Side-chain changes in a minibinder against adenosylcobinamide kinase

The binder covered a long stretch of this Bacillales adenosylcobinamide kinase, from a polar loop and helix near the N-terminus, across exposed strands, to a greasy patch between two helices. It was a 64-residue design with two helices joined by a loop. All structures and outcomes here were computed, with changes in binding reflecting how a structure predictor rated each variant's interface.

Target: MIKTPSLIFISGGVRSGKSSFAERKAVEIANELGGQLNYLATGVPSDPEMRLRINKHKQDRVAGKYCWETIEQSNQIEKIADRLNGQDIILLDCVTTLLNNELFFSEQEWTEPFLNSVSDRIITGIKCIKNRAKTLIVVSNEVLYEPLDGNTIVFTYGRILGKIHQLLVKEADQAFLVEAGVPIVMKGVIR

Starting binder: SKFEEFSEFAEEKFAEFLAQLSRATGGKNPSQFNKKDWKIQRKLYREYNRAAYDFFQSLFGDDD

In silico complex, binder last:
């Protein structure tokens, strides 16, 4: 008997279909095992009070029975773990926007201790959610290589995102790369 | 799907933000930012967030 994966990591480039694939994965798990579907939107602006916002999302008629809860959380994602009870399916879309918020909200210099603290907070937050959810599905953008020298902002951003992706693949039970709408298994076997 | 539409919009808007910030600051890392550079980042980051949030609300807001 195959156990439900605790963490699924899905990456892909712009227009790859990664978010649609992740949505289908979440619905498949809900169909097989039940659970509350949650869309964790990290691409929203920070709330100055850092409060969790929850909105009901009207399901597409194709999906029929499923009601998604939408959680707006731009950073400090571990805070949603307190409301979880092991029956939640969480779709975090996406790590790139979460990193963007962590890097640019605080107006901090990008020292190595700061950058390490950002990656550590993101990974720790993901682990907290993973441990309290039925399944956490994490979507991220494919790392784009930029062959620029020095400490440019673009190069440093890509380096930190790449580090986070490596750590996520290591933590995940399953990992997929989505290209042109086609998921490619990078870790774990699905039959 | 709406999730994919939002994801793609946000990715494109962030790429625009980063490019604009890089051009306006000469590609500097924030460890090298002066007061003018921080002001530029604050302005551009707010514009990015507003655009992403407005689009998010158009897709997922309570109004049909």
């Amino acid at each position: 008997m195959i156990k439900t994966p605790s963490l699924i990591f899905i990456s892909g480039g712009v227009r790859s279909g990664k978010s649609s694939f992740a949505e289908r994965k979440a619905v498949e798990i809900a169909n097989e095992l039940g659970g509350q579907l949650n869309y964790l939107a990290t691409g929203v602006p920070s709330d100055p009070e850092m409060r969790l916002r929850i909105n009901k999302h009207k399901q597409d008629r194709v999906a029929g029975k499923y009601c998604w809860e939408t959680i707006e959380q731009s950073n400090q994602i571990e805070k949603i773990a307190d409301r979880l009870n092991g029956q939640d399916i969480i779709l975090l879309d996406c790590v790139t926007t979460l990193l963007n918020n962590e890097l640019f909200f605080s107006e901090q210099e990008w020292t190595e201790p700061f950058l390490n603290s950002v990656s550590d907070r993101i990974i720790t937050g993901i682990k907290c959610i993973k441990n309290r959810a039925k399944t956490l599905i994490v979507v991220s953008n494919e790392v784009l290589y930029e062959p620029l020298d020095g400490n440019t902002i673009v190069f440093t951003y890509g380096r930190i995102l790449g580090k986070i992706h490596q750590l996520l693949v290591k933590e995940a039970d399953q990992a997929f790369l989505v290209e042109a709408g086609v998921p490619i298994v990078m870790k774990g076997v699905i039959r | 799907s709406k999730f994919e539409e939002f994801s793609e919009f946000a990715e494109e808007k962030f790429a625009e933000f980063l490019a604009q910030l890089s051009r306006a600051t000469g590609g500097k890392n924030p460890s090298q930012f002066n007061k003018k550079d921080w002001k530029i980042q604050r302005k551009l980051y707010r514009e990015y967030n507003r655009a992403a949030y407005d689009f998010f609300q158009s897709l997922f807001g309570d109004d049909d």

Each candidate was made from the best design so far, called the reference, and compared with it. Changes always refer to binder residues.

With N29L, affinity was predicted to hold steady, so the reference stayed. In the binder's loop, N29 had touched the target's W110 and hydrogen-bonded to T156 and the N151 backbone. Leucine gave up those bonds but packed against N151 and T156, apparently a fair trade.

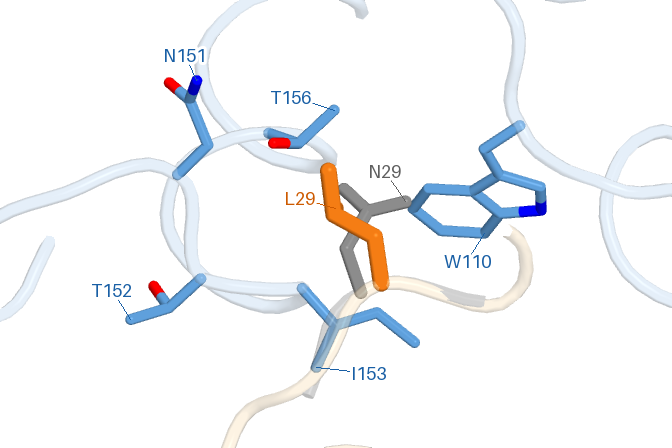
N29L beside the target's W110, N151 and T156, with the old side chain gray, the new one orange and target residues blue. The close-ups each come from a single predicted structure, whose polar contacts are dashed; the text follows the consensus of the predictions, so the two can differ.

E4D left the modelled hold on the target about the same and was not kept. Early in the first helix, E4 had rested on the target's S19 and hydrogen-bonded to S20. The shorter aspartate did both and also bonded to their backbones, yet the extra bonds brought no clear benefit.

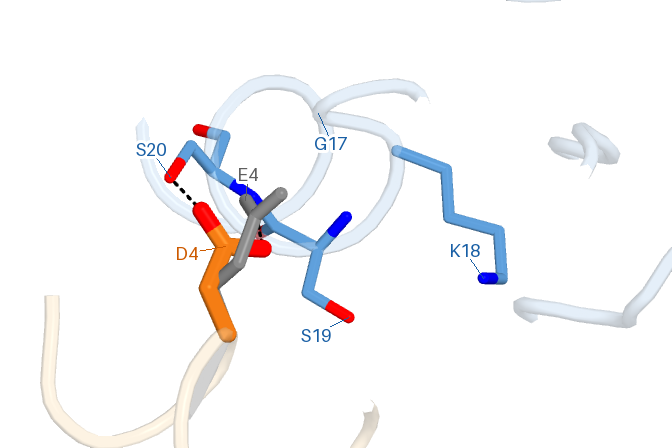
E4D with the target's G17, K18, S19 and S20.

F17Y was predicted to make a poorer binder and was dropped. Both rings at this first-helix position lay against the target's F104. The added hydroxyl found no partner on the target and may have been costly to bury in a greasy patch, though contacts also shifted elsewhere.

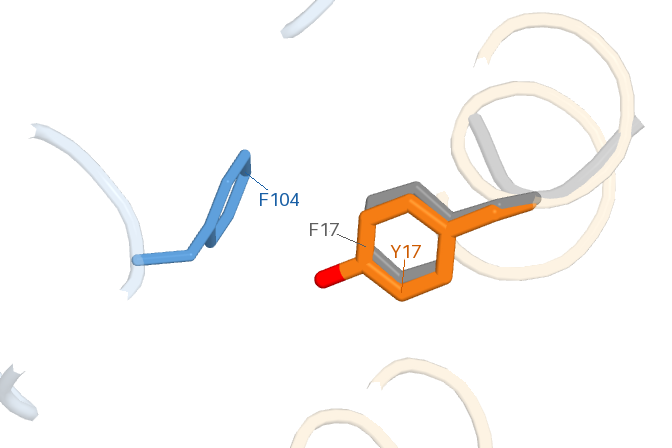
F17Y beside the target's F104.

F56Y improved predicted binding and became the reference. In the second helix, F56 had packed against the target's A41, V44 and E72. Tyrosine preserved all that and added a hydrogen bond to E72, so here the hydroxyl had an acceptor, a plausible reason for the gain. The backbone of binder G27 also picked up a bond to the target's T152.

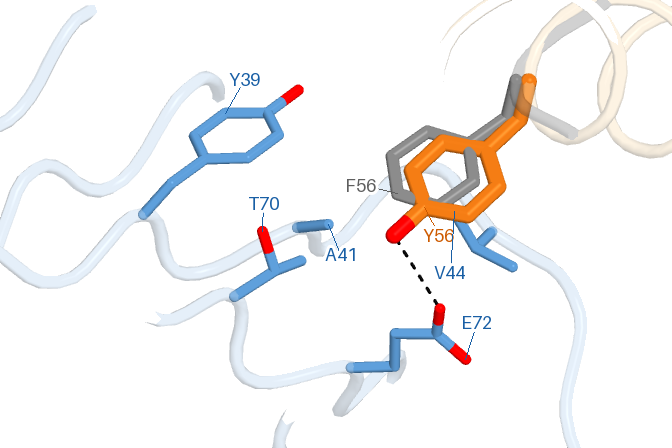
F56Y among the target's Y39, A41, V44 and E72.

F3V/N29K/P30F/Y53Q reduced computed affinity and was set aside. Near the binder's N-terminus, F3 had nestled among the target's E23, Y39, Q59, W68 and L91, whereas the smaller valine reached only Y39 and D93. In the loop, K29 lost the asparagine's hydrogen bonds, while F30 kept proline's contacts and added the target's F104. In the second helix, Q53 still touched the target's P45. Underfilling the F3 site was a reasonable suspect, but no change was isolated.

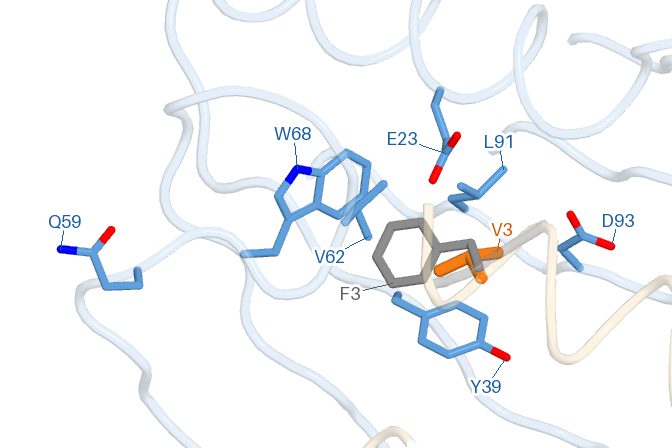
F3V among the target's E23, Y39, Q59, W68, L91 and D93.

According to the prediction, F14Q/F17L/P30Y/F60N bound far worse, and it was discarded. F14 had packed against the target's N100, F104 and Y157, F17 against F104, P30 against W110 and I153, and F60 against Y39 and H57. The variant could not be placed reliably, so its new contacts were unknown. Removing three aromatic rings at once probably cost too much hydrophobic contact.

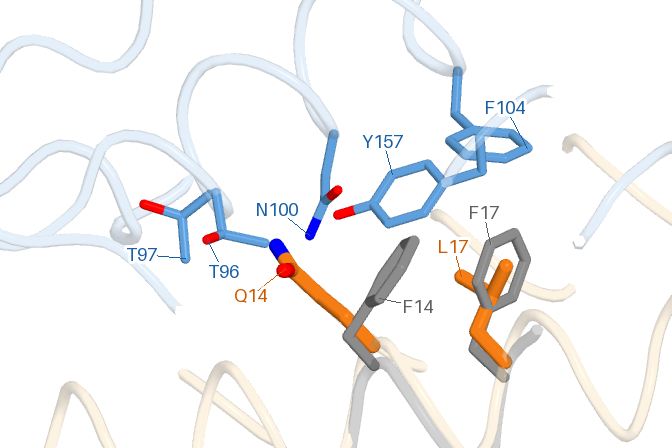
F14Q and F17L, laid onto the reference pose, near the target's N100, F104 and Y157.

With S7N, affinity was expected to stay level, and the reference stood. The first-helix serine had hydrogen-bonded to the target's S19 and D93. Asparagine kept only the D93 bond, suggesting that either small polar residue could serve.

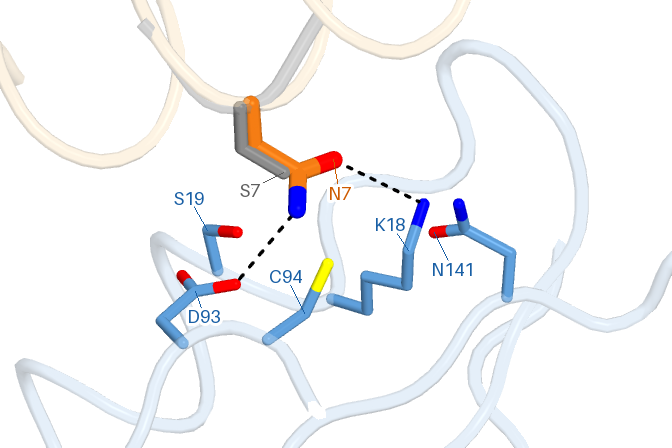
S7N near the target's K18, S19 and D93.

S31Y loosened the predicted hold drastically and was rejected. S31, in the loop, had hydrogen-bonded to the backbone of the target's W110. Tyrosine lost that bond and merely grazed E109 and W110. A serine hydroxyl sits close to its own main chain, and tyrosine's was probably held too far out to replace it.

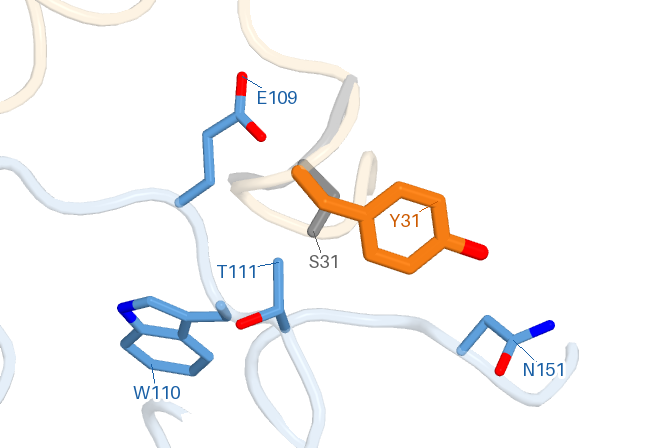
S31Y beside the target's E109 and W110.

K2P/E4D/S7N/A52L was predicted to make a better binder and became the reference, with Y56 retained. D4 again bonded to the backbones of the target's S19 and S20, and N7 now bonded to K18 and D93. P2 in the first helix and L52 in the second only brushed the target's Q59 and G43, like their predecessors. Elsewhere, binder Y45 gained packing against the target's N100, and Y48 a hydrogen bond to it. E4D and S7N had each been neutral alone, so the gain might have come from the other two changes or from the combination.

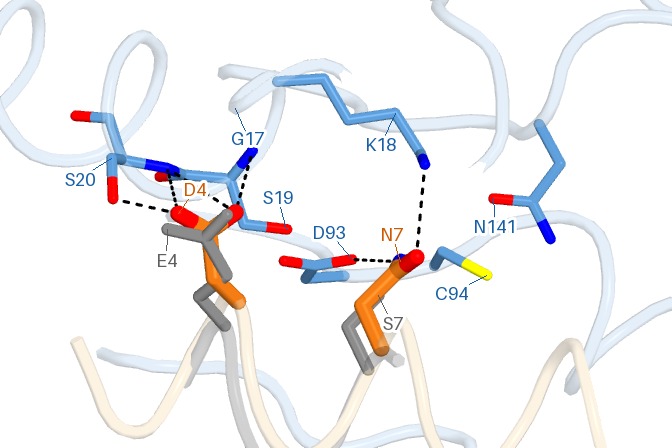
E4D and S7N with the target's K18, S19, S20 and D93.

D4E/N7S/E11D/Y56F had no clear effect on modelled binding and was not adopted. The three reversions gave up the backbone bonds at position 4, traded the target's K18 and D93 for S19 at position 7, and removed the bond to E72 at position 56. In the first helix, D11 kept the salt bridge to K18 and contact with N141 but no longer reached V14. The tyrosine hydroxyl that had helped earlier therefore looked dispensable in this combination.

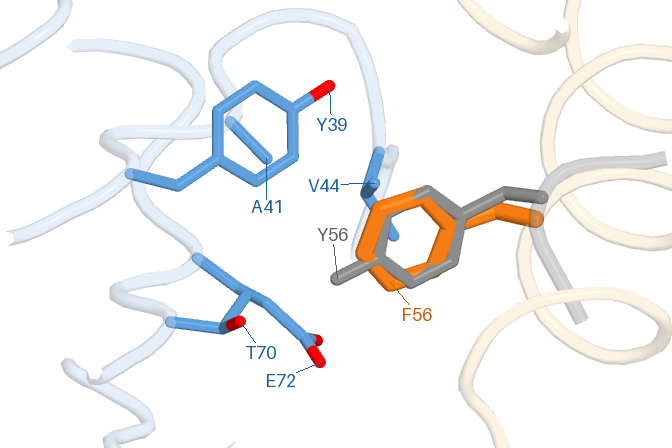
Y56F among the target's Y39, A41, V44 and E72.

A10M was neutral for predicted affinity, leaving the reference in place. The first-helix alanine had hardly reached the target's T97, while methionine packed against it. There was evidently room for a longer side chain, but little reward for filling it.

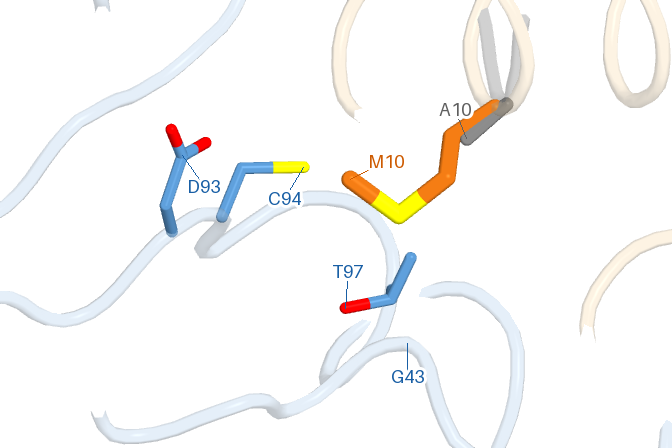
A10M near the target's G43, C94 and T97.

N29L, tried on the current reference, was predicted to bind no differently and was not kept. The loop asparagine's hydrogen bond to the target's T156 gave way to leucine packing against W110, T152 and T156. As before, nonpolar contact seemed able to stand in for polar contact here.

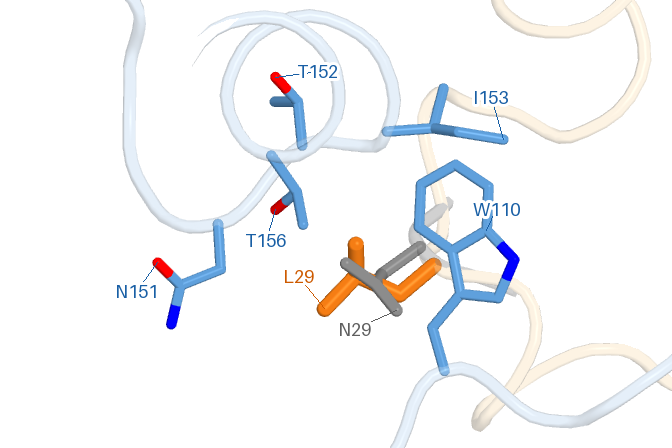
N29L among the target's W110, T152 and T156.

With Q41K, computed affinity held steady, and so did the reference. In the second helix, both residues lay against the target's F104 and hydrogen-bonded to its backbone. A long side chain ending in a donor appeared sufficient, charged or not.

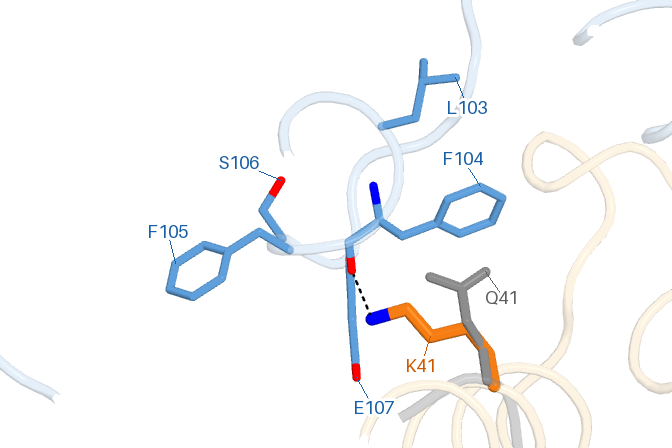
Q41K beside the target's L103, F104 and F105.

Y48T weakened the modelled hold and was dropped. Y48 had reached from the second helix to hydrogen-bond with the target's N100, whereas threonine made no consistent contact. It still carried a hydroxyl, but was presumably too short to span the gap.

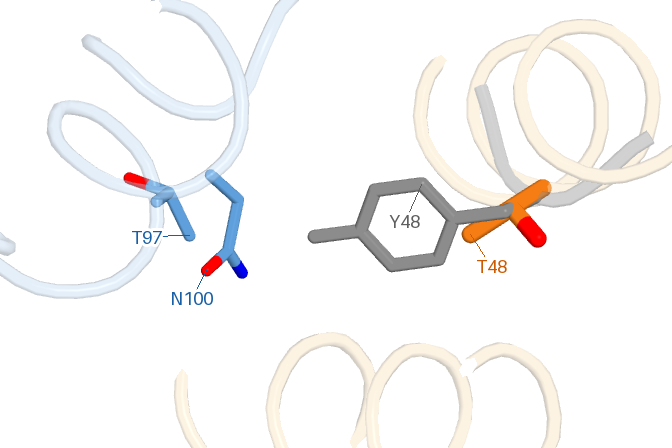
Y48T near the target's T97 and N100.

E11F/G27L/Y56N/F60L was predicted to make a far poorer binder and was discarded. F11 packed against the target's V14, N141 and L144 but could not form the K18 salt bridge. L27 lost the loop's backbone bond to T152. N56 gave up the ring's packing and the E72 bond, only skimming V44 and I54, and L60 moved from Y39 and H57 to I54. Any of these losses could have contributed.

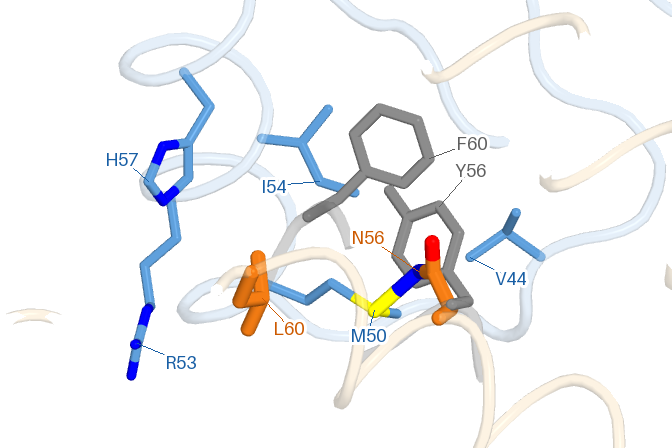
Y56N and F60L near the target's V44, I54 and H57, with the reference binder laid onto the variant's pose.

The best design overall carried K2P/E4D/S7N/A52L/F56Y. It was predicted to bind better than the start, with a confidently modelled interface.

Final binder: SPFDEFNEFAEEKFAEFLAQLSRATGGKNPSQFNKKDWKIQRKLYREYNRALYDFYQSLFGDDD

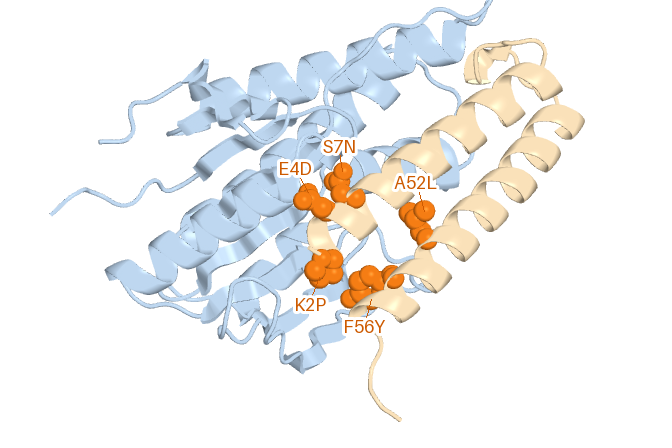
The final complex, with the target pale blue, the binder pale orange and the side chains that differ from the start as orange spheres.

Overall, the predictions favored hydrophobic cover for the target's F104, I153 and Y157, supplied by binder F14, F17, L18, L21 and Y45, with phenylalanine preferred to tyrosine at 17. They also favored rings at binder positions 3, 56 and 60 over the target's strands, although these rings were removed only alongside other changes. At 56, tyrosine's bond to the target's E72 helped once but did not appear essential.

Among polar contacts, the clearest predicted preferences were for the small S31 at the target's W110 backbone and the long Y48 reaching its N100. An acid at 11, paired with the target's K18, looked worth keeping on weaker evidence. Positions 4, 7, 10, 29 and 41 accepted the single changes tried. The predictions argued against bulk at 31, a short side chain at 48 and stripping several aromatic rings together, and an extra contact did not by itself mean better modelled binding.